The target is a DUF4431 domain-containing protein from Xanthomonas, and the sequence used here may be just one domain of it. The site is a surface of strands and loops with a short helical stretch, where hydrophobic side chains lie among acidic and basic ones.

The target sequence: MLRHFAFLLPLLLAASSAANAQCLPGQPEVVRLTGVLERVTFAGPPNYESVQDGDEAETYFVLRLPAQVCVRDDDQGVVSAASLQLLLEPGQYDLFRPQLGKRITLPGELWPAETGHHHTPLMFTPARGKTG

The starting design, a 93-residue minibinder: QTAEEERKEFVAFLNRQLKKLKAAKEKTPEIQEQIKDIENILKDPDKPLKALKNVMGPGMGGEPKSKSSSKSGAEGSKNMPDYIRKLVLRFLQ

A model of the two together, with the target as the first chain:
Amino acid sequence: MLRHFAFLLPLLLAASSAANAQCLPGQPEVVRLTGVLERVTFAGPPNYESVQDGDEAETYFVLRLPAQVCVRDDDQGVVSAASLQLLLEPGQYDLFRPQLGKRITLPGELWPAETGHHHTPLMFTPARGKTG
Amino acid sequence: QTAEEERKEFVAFLNRQLKKLKAAKEKTPEIQEQIKDIENILKDPDKPLKALKNVMGPGMGGEPKSKSSSKSGAEGSKNMPDYIRKLVLRFLQ
Repeated sequence: MLRHFAFLLPLLLAASSAANAQCLPGQPEVVRLTGVLERVTFAGPPNYESVQDGDEAETYFVLRLPAQVCVRDDDQGVVSAASLQLLLEPGQYDLFRPQLGKRITLPGELWPAETGHHHTPLMFTPARGKTG
Repeated sequence: QTAEEERKEFVAFLNRQLKKLKAAKEKTPEIQEQIKDIENILKDPDKPLKALKNVMGPGMGGEPKSKSSSKSGAEGSKNMPDYIRKLVLRFLQ
């Protein structure tokens, strides 16, 4: 009887790990996120619907997460996403381009999409590090 | 979207950022400077908006198509604090 209960304990710990999927802090707090870096083309202005129909093509780098994350925002409530469009300086595209298709970890700030240019519900601005 | 509509949205965006900064629990000198910089931009929001749009060129969102555009971006951002340039970029991207 005691031997069978000992094997059930590891299962309960695994279920507890799944229950820890709570929201992450949003900006200005820095979090570290791991995902696959992708290059994605979206439809931009004026209609944000179709490049083929004449909308501008907008190409961003996106961090594709292994699981959905969320942020609690004072204005928009709980916002969730499994892919994060990165806000990059033009020169940062050159820096990150060799990492496309790779699993990487980035420190940065999460914030909810605010304009049509923001193609994922949560955006991510990589931290620049020690400058300040 | 017209230029006037874009300006109105940009002003609304700046005011949201200002609200977040003013709600900070600790008003460090850096946060106070950021508040002041946003308040200065709000006096003439077209100026930083046009400056960064000119640098980025057509198809302002996303990855630059050429290295030349990136170099032009560096020159067009004179006198613009890094924080403000990042905010304008966030609005345009």

All the structures and binding effects described here are computed, and none has been measured.

At the start, the binder's fifth helix lies against the target's Leu87, Glu89, Trp111 and Glu114, while a binder loop reaches across to the target's Arg39, Thr59, Tyr93 and Arg97. Each step makes one or more swaps in the best design so far.

What happens with K86W, in the fifth helix? Predicted affinity stays about the same, and the swap is not kept. The binder's Lys86 sits near the like-charged target Arg128, whereas tryptophan rests against target Leu87 and Thr125. The binder's tail meanwhile loses contacts with target Thr115 and His117, which may cancel any gain.

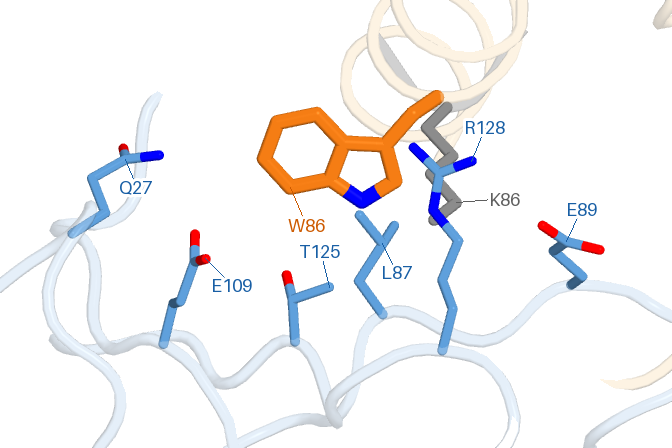
K86W beside target Leu87, Thr125 and Arg128, with the old side chain in gray, the new one in orange and target residues in blue. Only one of the repeated predictions is pictured each time, with dashes for its possible hydrogen bonds; the text goes by what most predictions agree on, which may be fewer bonds.

How does G61D/S77D/F91M fare? It is predicted to impair binding and is dropped. The binder's new Asp61 lies against target Glu58 and near Glu56, where repulsion between acids is plausible. Binder Met91 only grazes target Thr115, which the phenylalanine packed against, and position 77 stays clear of the interface.

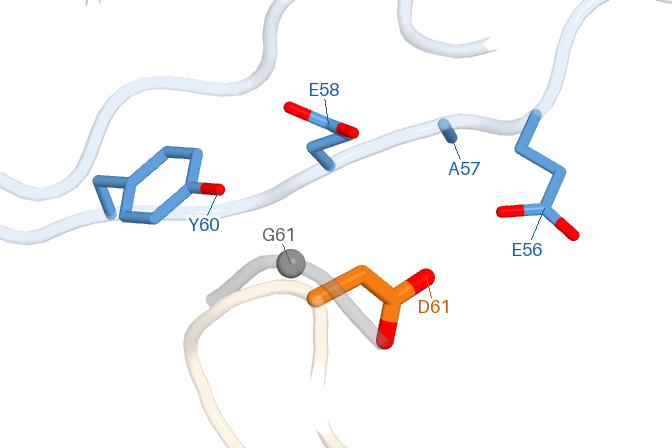
G61D with target Glu56, Glu58 and Tyr60.

What about F13I/E63N/Q93I? Predicted affinity falls, so the starting design stands. The swaps remove binder Phe13 from target Glu114, binder Glu63 from its salt bridges with target Arg39 and Arg97, and binder Gln93 from target Tyr60 and Leu87. The variant cannot be placed reliably on the target, so it is unclear which loss matters.

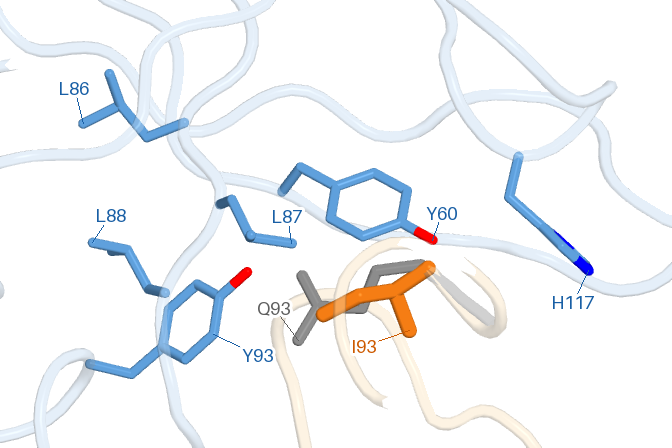
Q93I among target Tyr60, Leu87, Leu88 and His117.

What does L21M/Q34K/M60A do? It is predicted to improve binding and becomes the best design so far. The binder's Met60 had no stable contact, but Ala60 nestles against target Pro45, Glu56 and Glu58, and the loop forms backbone hydrogen bonds with those glutamates. A smaller side chain may let the loop approach more closely. Binder Met21 and Lys34 make no lasting contact here, though the credit cannot be divided among the swaps.

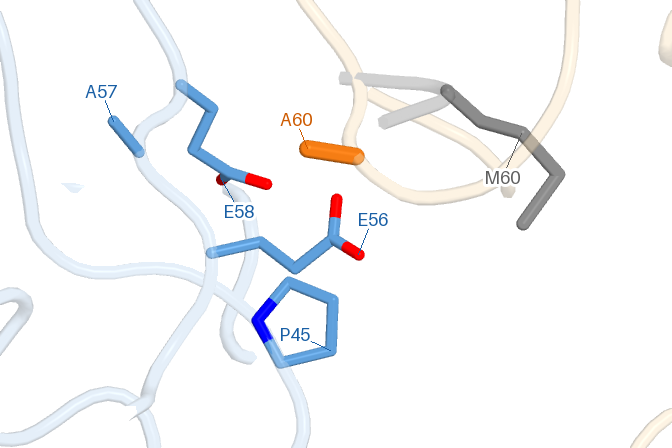
M60A next to target Pro45, Glu56 and Glu58.

Where does A60Q/R85E/L89I lead? Predicted affinity drops, and the swaps are discarded. Binder Gln60 loses the contacts alanine made. Reversing the charge at binder position 85 turns a salt bridge with target Glu89 into a meeting of like charges, and binder Ile89 no longer reaches target Leu87. Any of these could contribute.

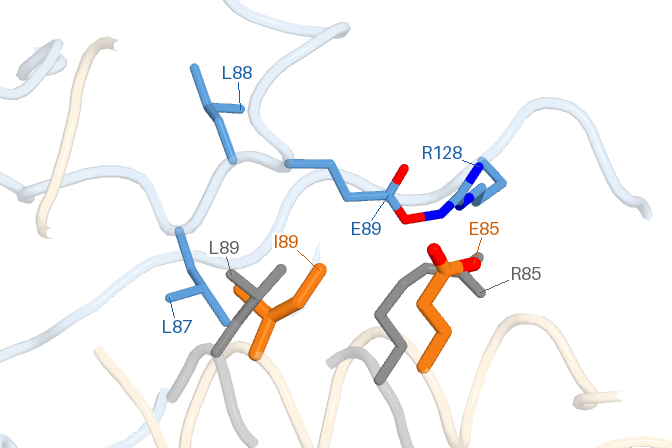
R85E/L89I facing target Leu87, Glu89 and Arg128.

What comes of G62I/L89W/R90G? The set is predicted to impair binding severely and is not kept. Binder Arg90 had lain along target Leu87 and Trp111, hydrogen bonded to Gln27 and paired with Glu114. Glycine has no side chain to do this and also tends to loosen helices. With no trustworthy model of the complex, the roles of the bulkier binder Ile62 and Trp89 are unknown.

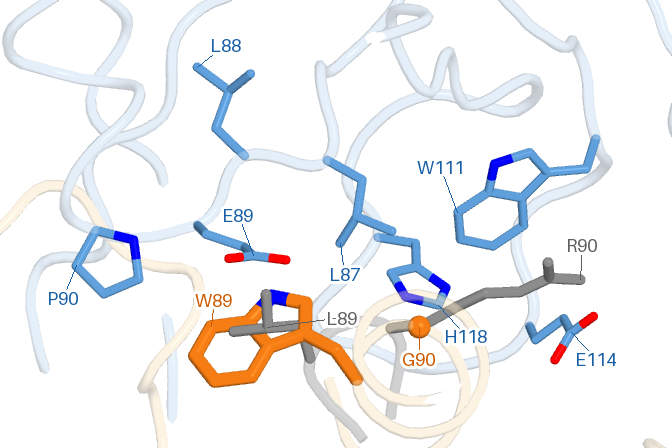
L89W/R90G with target Leu87, Glu89, Trp111 and Glu114.

How does the design respond to V55Y/R90T/F91W? Its predicted affinity falls, and nothing is carried forward. Binder Tyr55 gains packing against target Pro90, as binder Trp91 does against target Thr115. Binder Thr90 still touches target Trp111 but gives up Gln27, Leu87 and Glu114. The added aromatic contacts seem not to make up for the arginine.

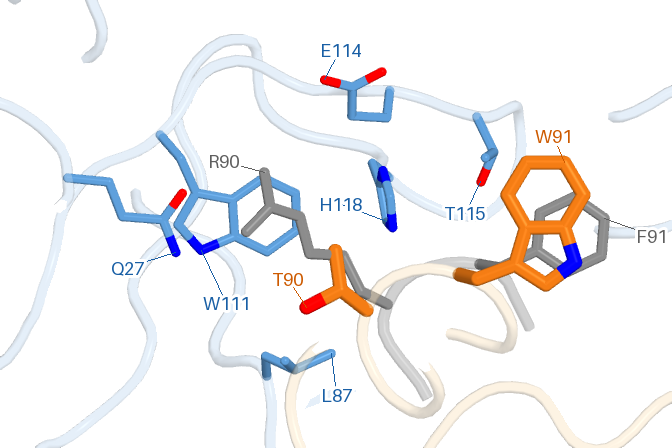
R90T/F91W near target Gln27, Trp111, Glu114 and Thr115.

What does R85N do on its own? Predicted affinity rises sharply, making this the best design so far. The binder's Arg85 had a salt bridge with target Glu89 but also sat near the positive target Arg128. Neutral Asn85 hardly meets the target, and the binder shifts. Its loop lets go of target Glu56 and Glu58, while Gln17, Lys20 and Met21 in its first helix reach target Gln27, Asp73 and Pro28, respectively. Relief of repulsion, the new seating or both may be worth more than the lost salt bridge.

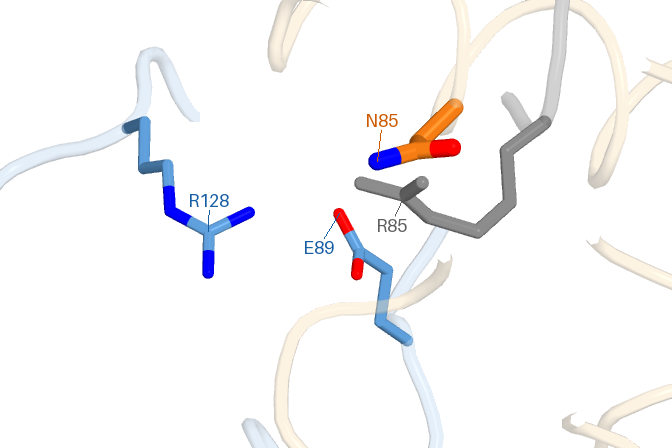
R85N with target Glu89 and Arg128.

And I41A/V55F/D82Y? This step is predicted to improve binding, and all three swaps are carried forward. Binder Asp82 had formed a salt bridge with target Arg128. Tyrosine instead lies against target Ala127 and Arg128 and hydrogen bonds to Gln92 and the backbone of Pro126, a setting that suits a ring with a polar tip. It is the likeliest contributor, since binder positions 41 and 55 make no steady contact, but it is not tested alone.

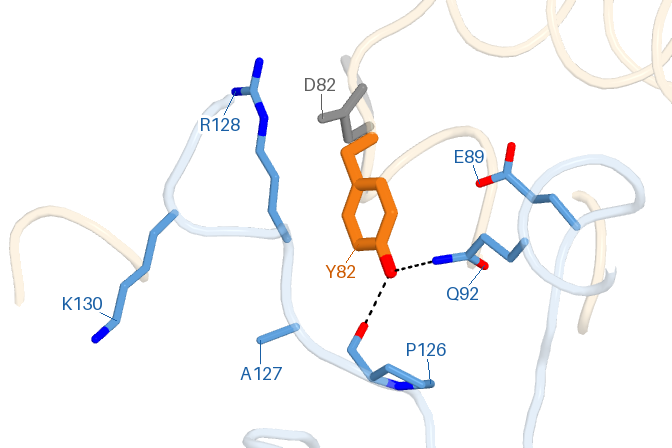
D82Y against target Gln92, Pro126, Ala127 and Arg128.

What follows from K34M/Y82E/L89F? A large fall in predicted affinity rules it out. Binder Glu82 keeps none of the tyrosine's contacts, and Met34 loses the salt bridge that Lys34 now makes with target Glu109. Binder Phe89 touches the same residues as leucine did, but the binder moves and its first helix slips off target Gln27 and Pro28.

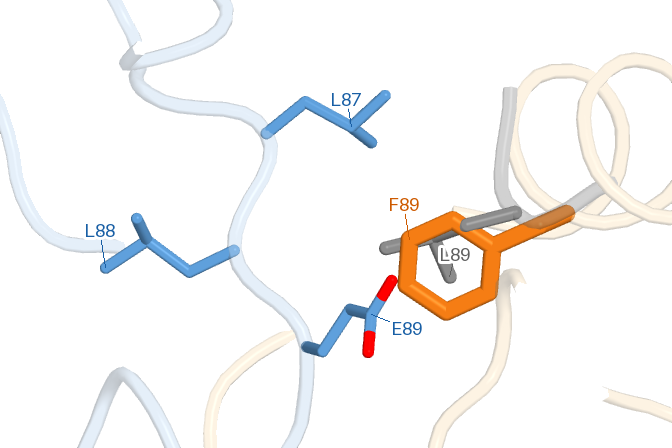
L89F beside target Leu87, Leu88 and Glu89.

How does A60Y/Y82V/R90N turn out? It is predicted to impair binding greatly and is set aside. No dependable arrangement of the complex emerges. Shortening both Tyr82 and Arg90 plausibly strips the binder's fifth helix of much of its hold, while the effect of binder Tyr60 cannot be read.

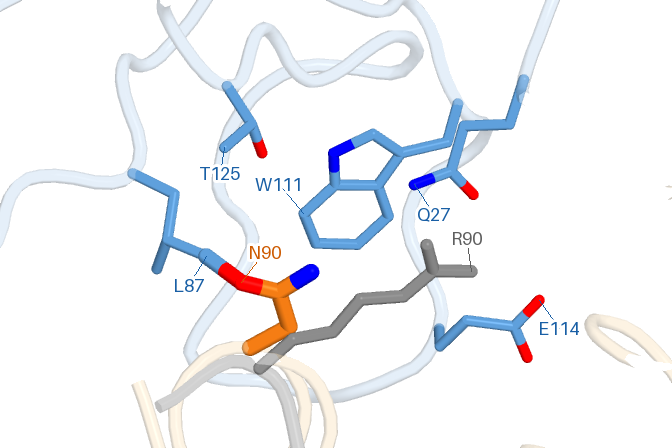
R90N among target Gln27, Leu87, Trp111 and Glu114.

What is the effect of A60K alone? Predicted binding is essentially unchanged, so alanine stays. In the best design so far, binder Ala60 rests against target His117, and lysine does the same. Neighboring binder Gly61 gains a backbone hydrogen bond to target Tyr93, with no evident benefit.

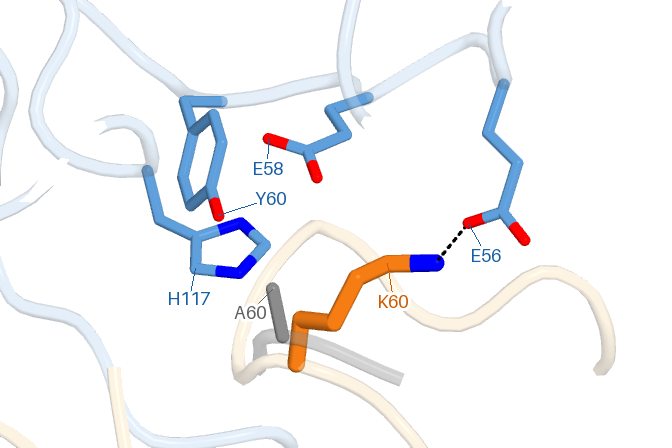
A60K with target Glu56, Glu58, Tyr60 and His117.

What happens with K20T/G73Y/K86N? Predicted affinity holds level, and the swaps are not adopted. Binder Thr20 settles against target Gln27 and Pro28, and binder Tyr73 against target Glu89 and Pro90. Binder Asn86 hydrogen bonds to target Glu89 but surrenders the lysine's contacts with target Leu87, Gln92 and Thr125. Gains and losses may roughly balance.

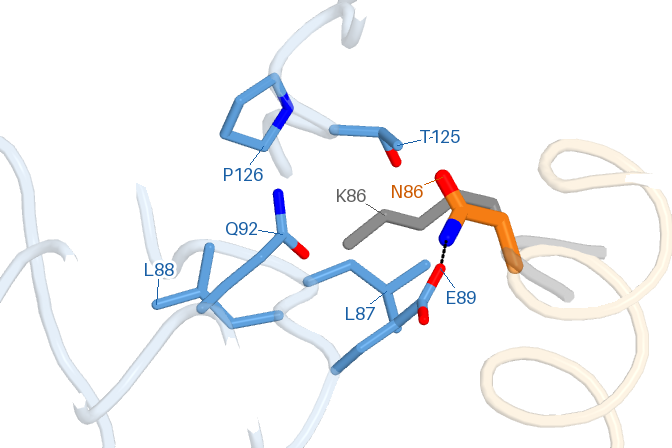
K86N near target Leu87, Glu89, Gln92 and Thr125.

Where does A24K/K65E/R90I take the design? Predicted affinity falls steeply, and the step is rejected. Binder Ile90 preserves the packing against target Leu87 and Trp111 but cannot make the arginine's polar bonds to Gln27 and Glu114. The binder also shifts, losing first-helix contacts. Its Lys24 and Glu65 do not engage the target, so suspicion falls mainly on position 90.

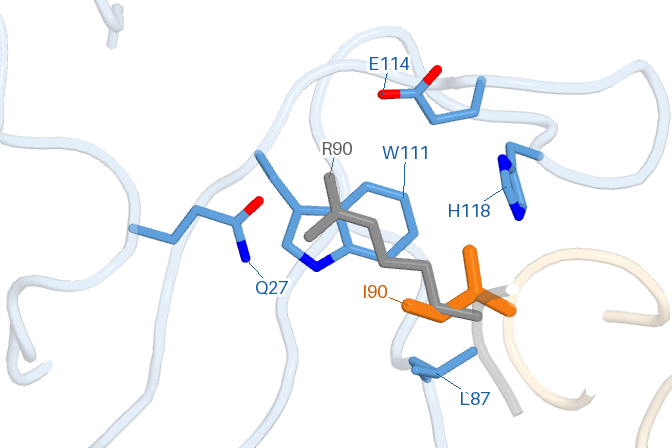
R90I with target Gln27, Leu87, Trp111 and Glu114.

What about G62S/E63K/N85K? There is little change in predicted binding, and the best design so far remains. Binder Lys63 loses everything the glutamate had, including salt bridges with target Arg39 and Arg97. Binder Ser62, however, meets target Glu58, and binder Lys85 pairs with target Glu89. Either these compensate, or the binder's Glu63 matters less than its contacts suggest.

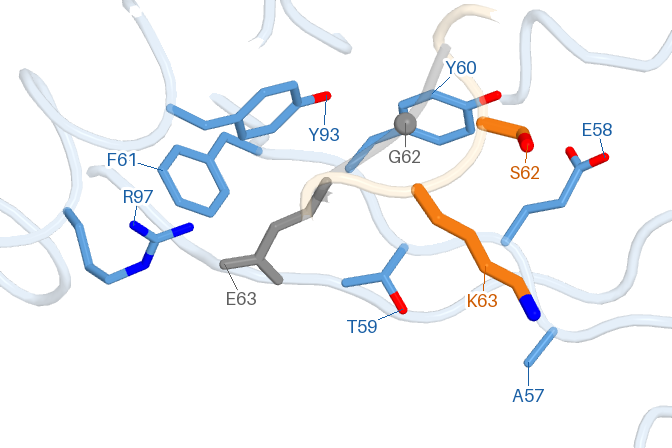
G62S/E63K beside target Glu58, Thr59, Tyr93 and Arg97.

How does K20L/R90I/Q93S fare? It is predicted to impair binding heavily and is dropped. Binder Ile90 again offers only packing against target Leu87 and Trp111. At the binder's tip, Ser93 loses the glutamine's hydrogen bonds to target Thr115 and His118. New contact between binder Leu20 and target Gln27 apparently cannot offset the losses.

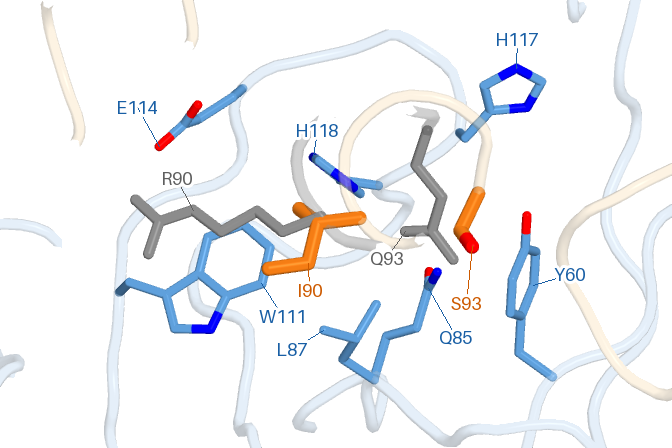
R90I/Q93S with target Leu87, Trp111, Glu114 and His118.

What does F13N/L89W/R90M bring? Predicted affinity falls a long way, so these swaps go no further. Binder Trp89 adds contact with target Pro90 and a hydrogen bond to the backbone of target Leu88, while binder position 13 stays marginal. Binder Met90 covers target Leu87 and Trp111 but loses Gln27 and Glu114, suggesting that a long side chain is not enough without arginine's charged end.

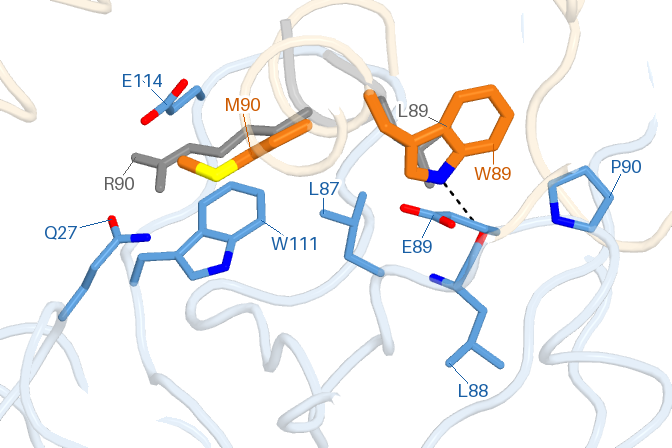
L89W/R90M among target Leu87, Leu88, Pro90, Trp111 and Glu114.

And K20T/E63W/Y82T? This combination is predicted to impair binding strongly and is left behind. Binder Trp63 leans on target Pro90 and Tyr93 but forfeits the glutamate's salt bridges. Binder Thr82 holds target Arg128 without reaching Gln92, Pro126 or Ala127. Binder Thr20 makes the same contacts as in an earlier neutral step, so the other swaps are the likelier causes.

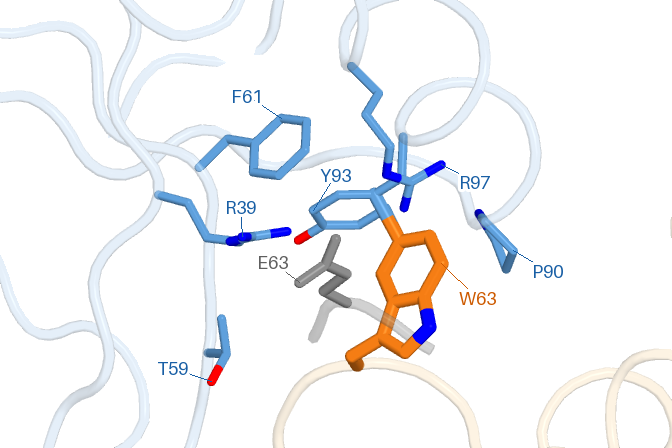
E63W near target Arg39, Pro90, Tyr93 and Arg97.

What comes of E63N/K65E/K86R? Predicted affinity falls, and the swaps are not kept. Binder Asn63 retains only packing against target Thr59, and binder Glu65 stays off the interface. Binder Arg86 gains a salt bridge with target Glu89 and a hydrogen bond to the Pro126 backbone but leaves Leu87 and Gln92. The binder's nearby Tyr82 also loses part of its hold, so the cost could lie in either region.

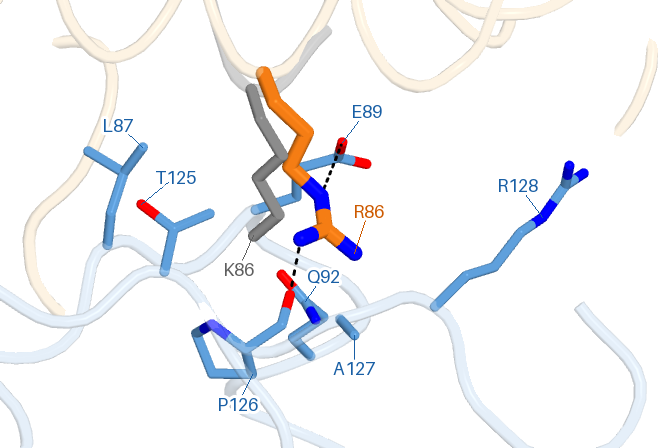
K86R with target Leu87, Glu89, Gln92 and Pro126.

The best design overall carries L21M/Q34K/I41A/V55F/M60A/D82Y/R85N. It has a confidently modelled interface and is predicted to bind far better than the start.

Its sequence: QTAEEERKEFVAFLNRQLKKMKAAKEKTPEIQEKIKDIENALKDPDKPLKALKNFMGPGAGGEPKSKSSSKSGAEGSKNMPYYINKLVLRFLQ

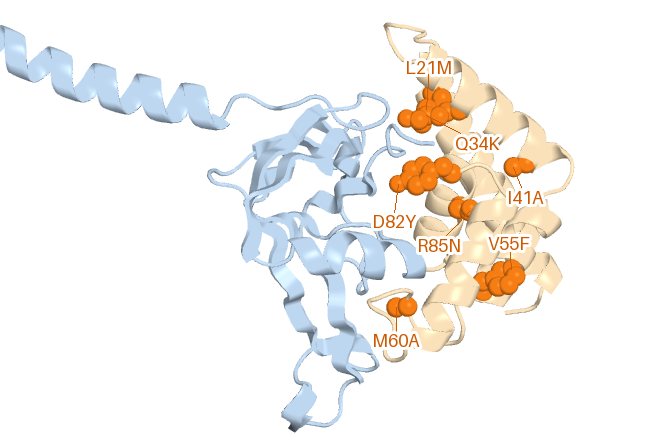
The whole final complex, with the target in pale blue, the binder in pale orange and side chains that differ from the start as orange spheres.

The predictions favor a binder anchored by its fifth helix. At position 90 they favor arginine, whose stem covers target Leu87 and Trp111 while its charged end reaches Gln27 and Glu114. At binder position 82 they favor tyrosine, spanning target Gln92 and Pro126 through Arg128. Every step replacing either residue lowers predicted affinity, though always alongside other swaps. The clearest single gain is small, neutral asparagine in place of arginine at binder position 85. Binder Leu89 and Lys86 fill out the patch around target Leu87 and Glu89, with position 86 appearing more tolerant.

Around that helix, the favored design places its Gln17 and Met21 at the target's Gln27 and Pro28 patch, and its Lys34 and Tyr83 at target Glu109. Its terminal Gln93 hydrogen bonds to target Thr115 and His118. Its acidic Glu63 complements target Arg39 and Arg97 and is the safer choice there, although one combination does without it at no clear cost.

The predictions argue against shortening the anchoring side chains, trading the binder's Arg90 for a purely hydrophobic residue, or adding acids next to target Glu56, Glu58 or Glu89. Extra bulk does not reliably help, and even a salt bridge can be worth giving up when the same side chain sits near a like charge.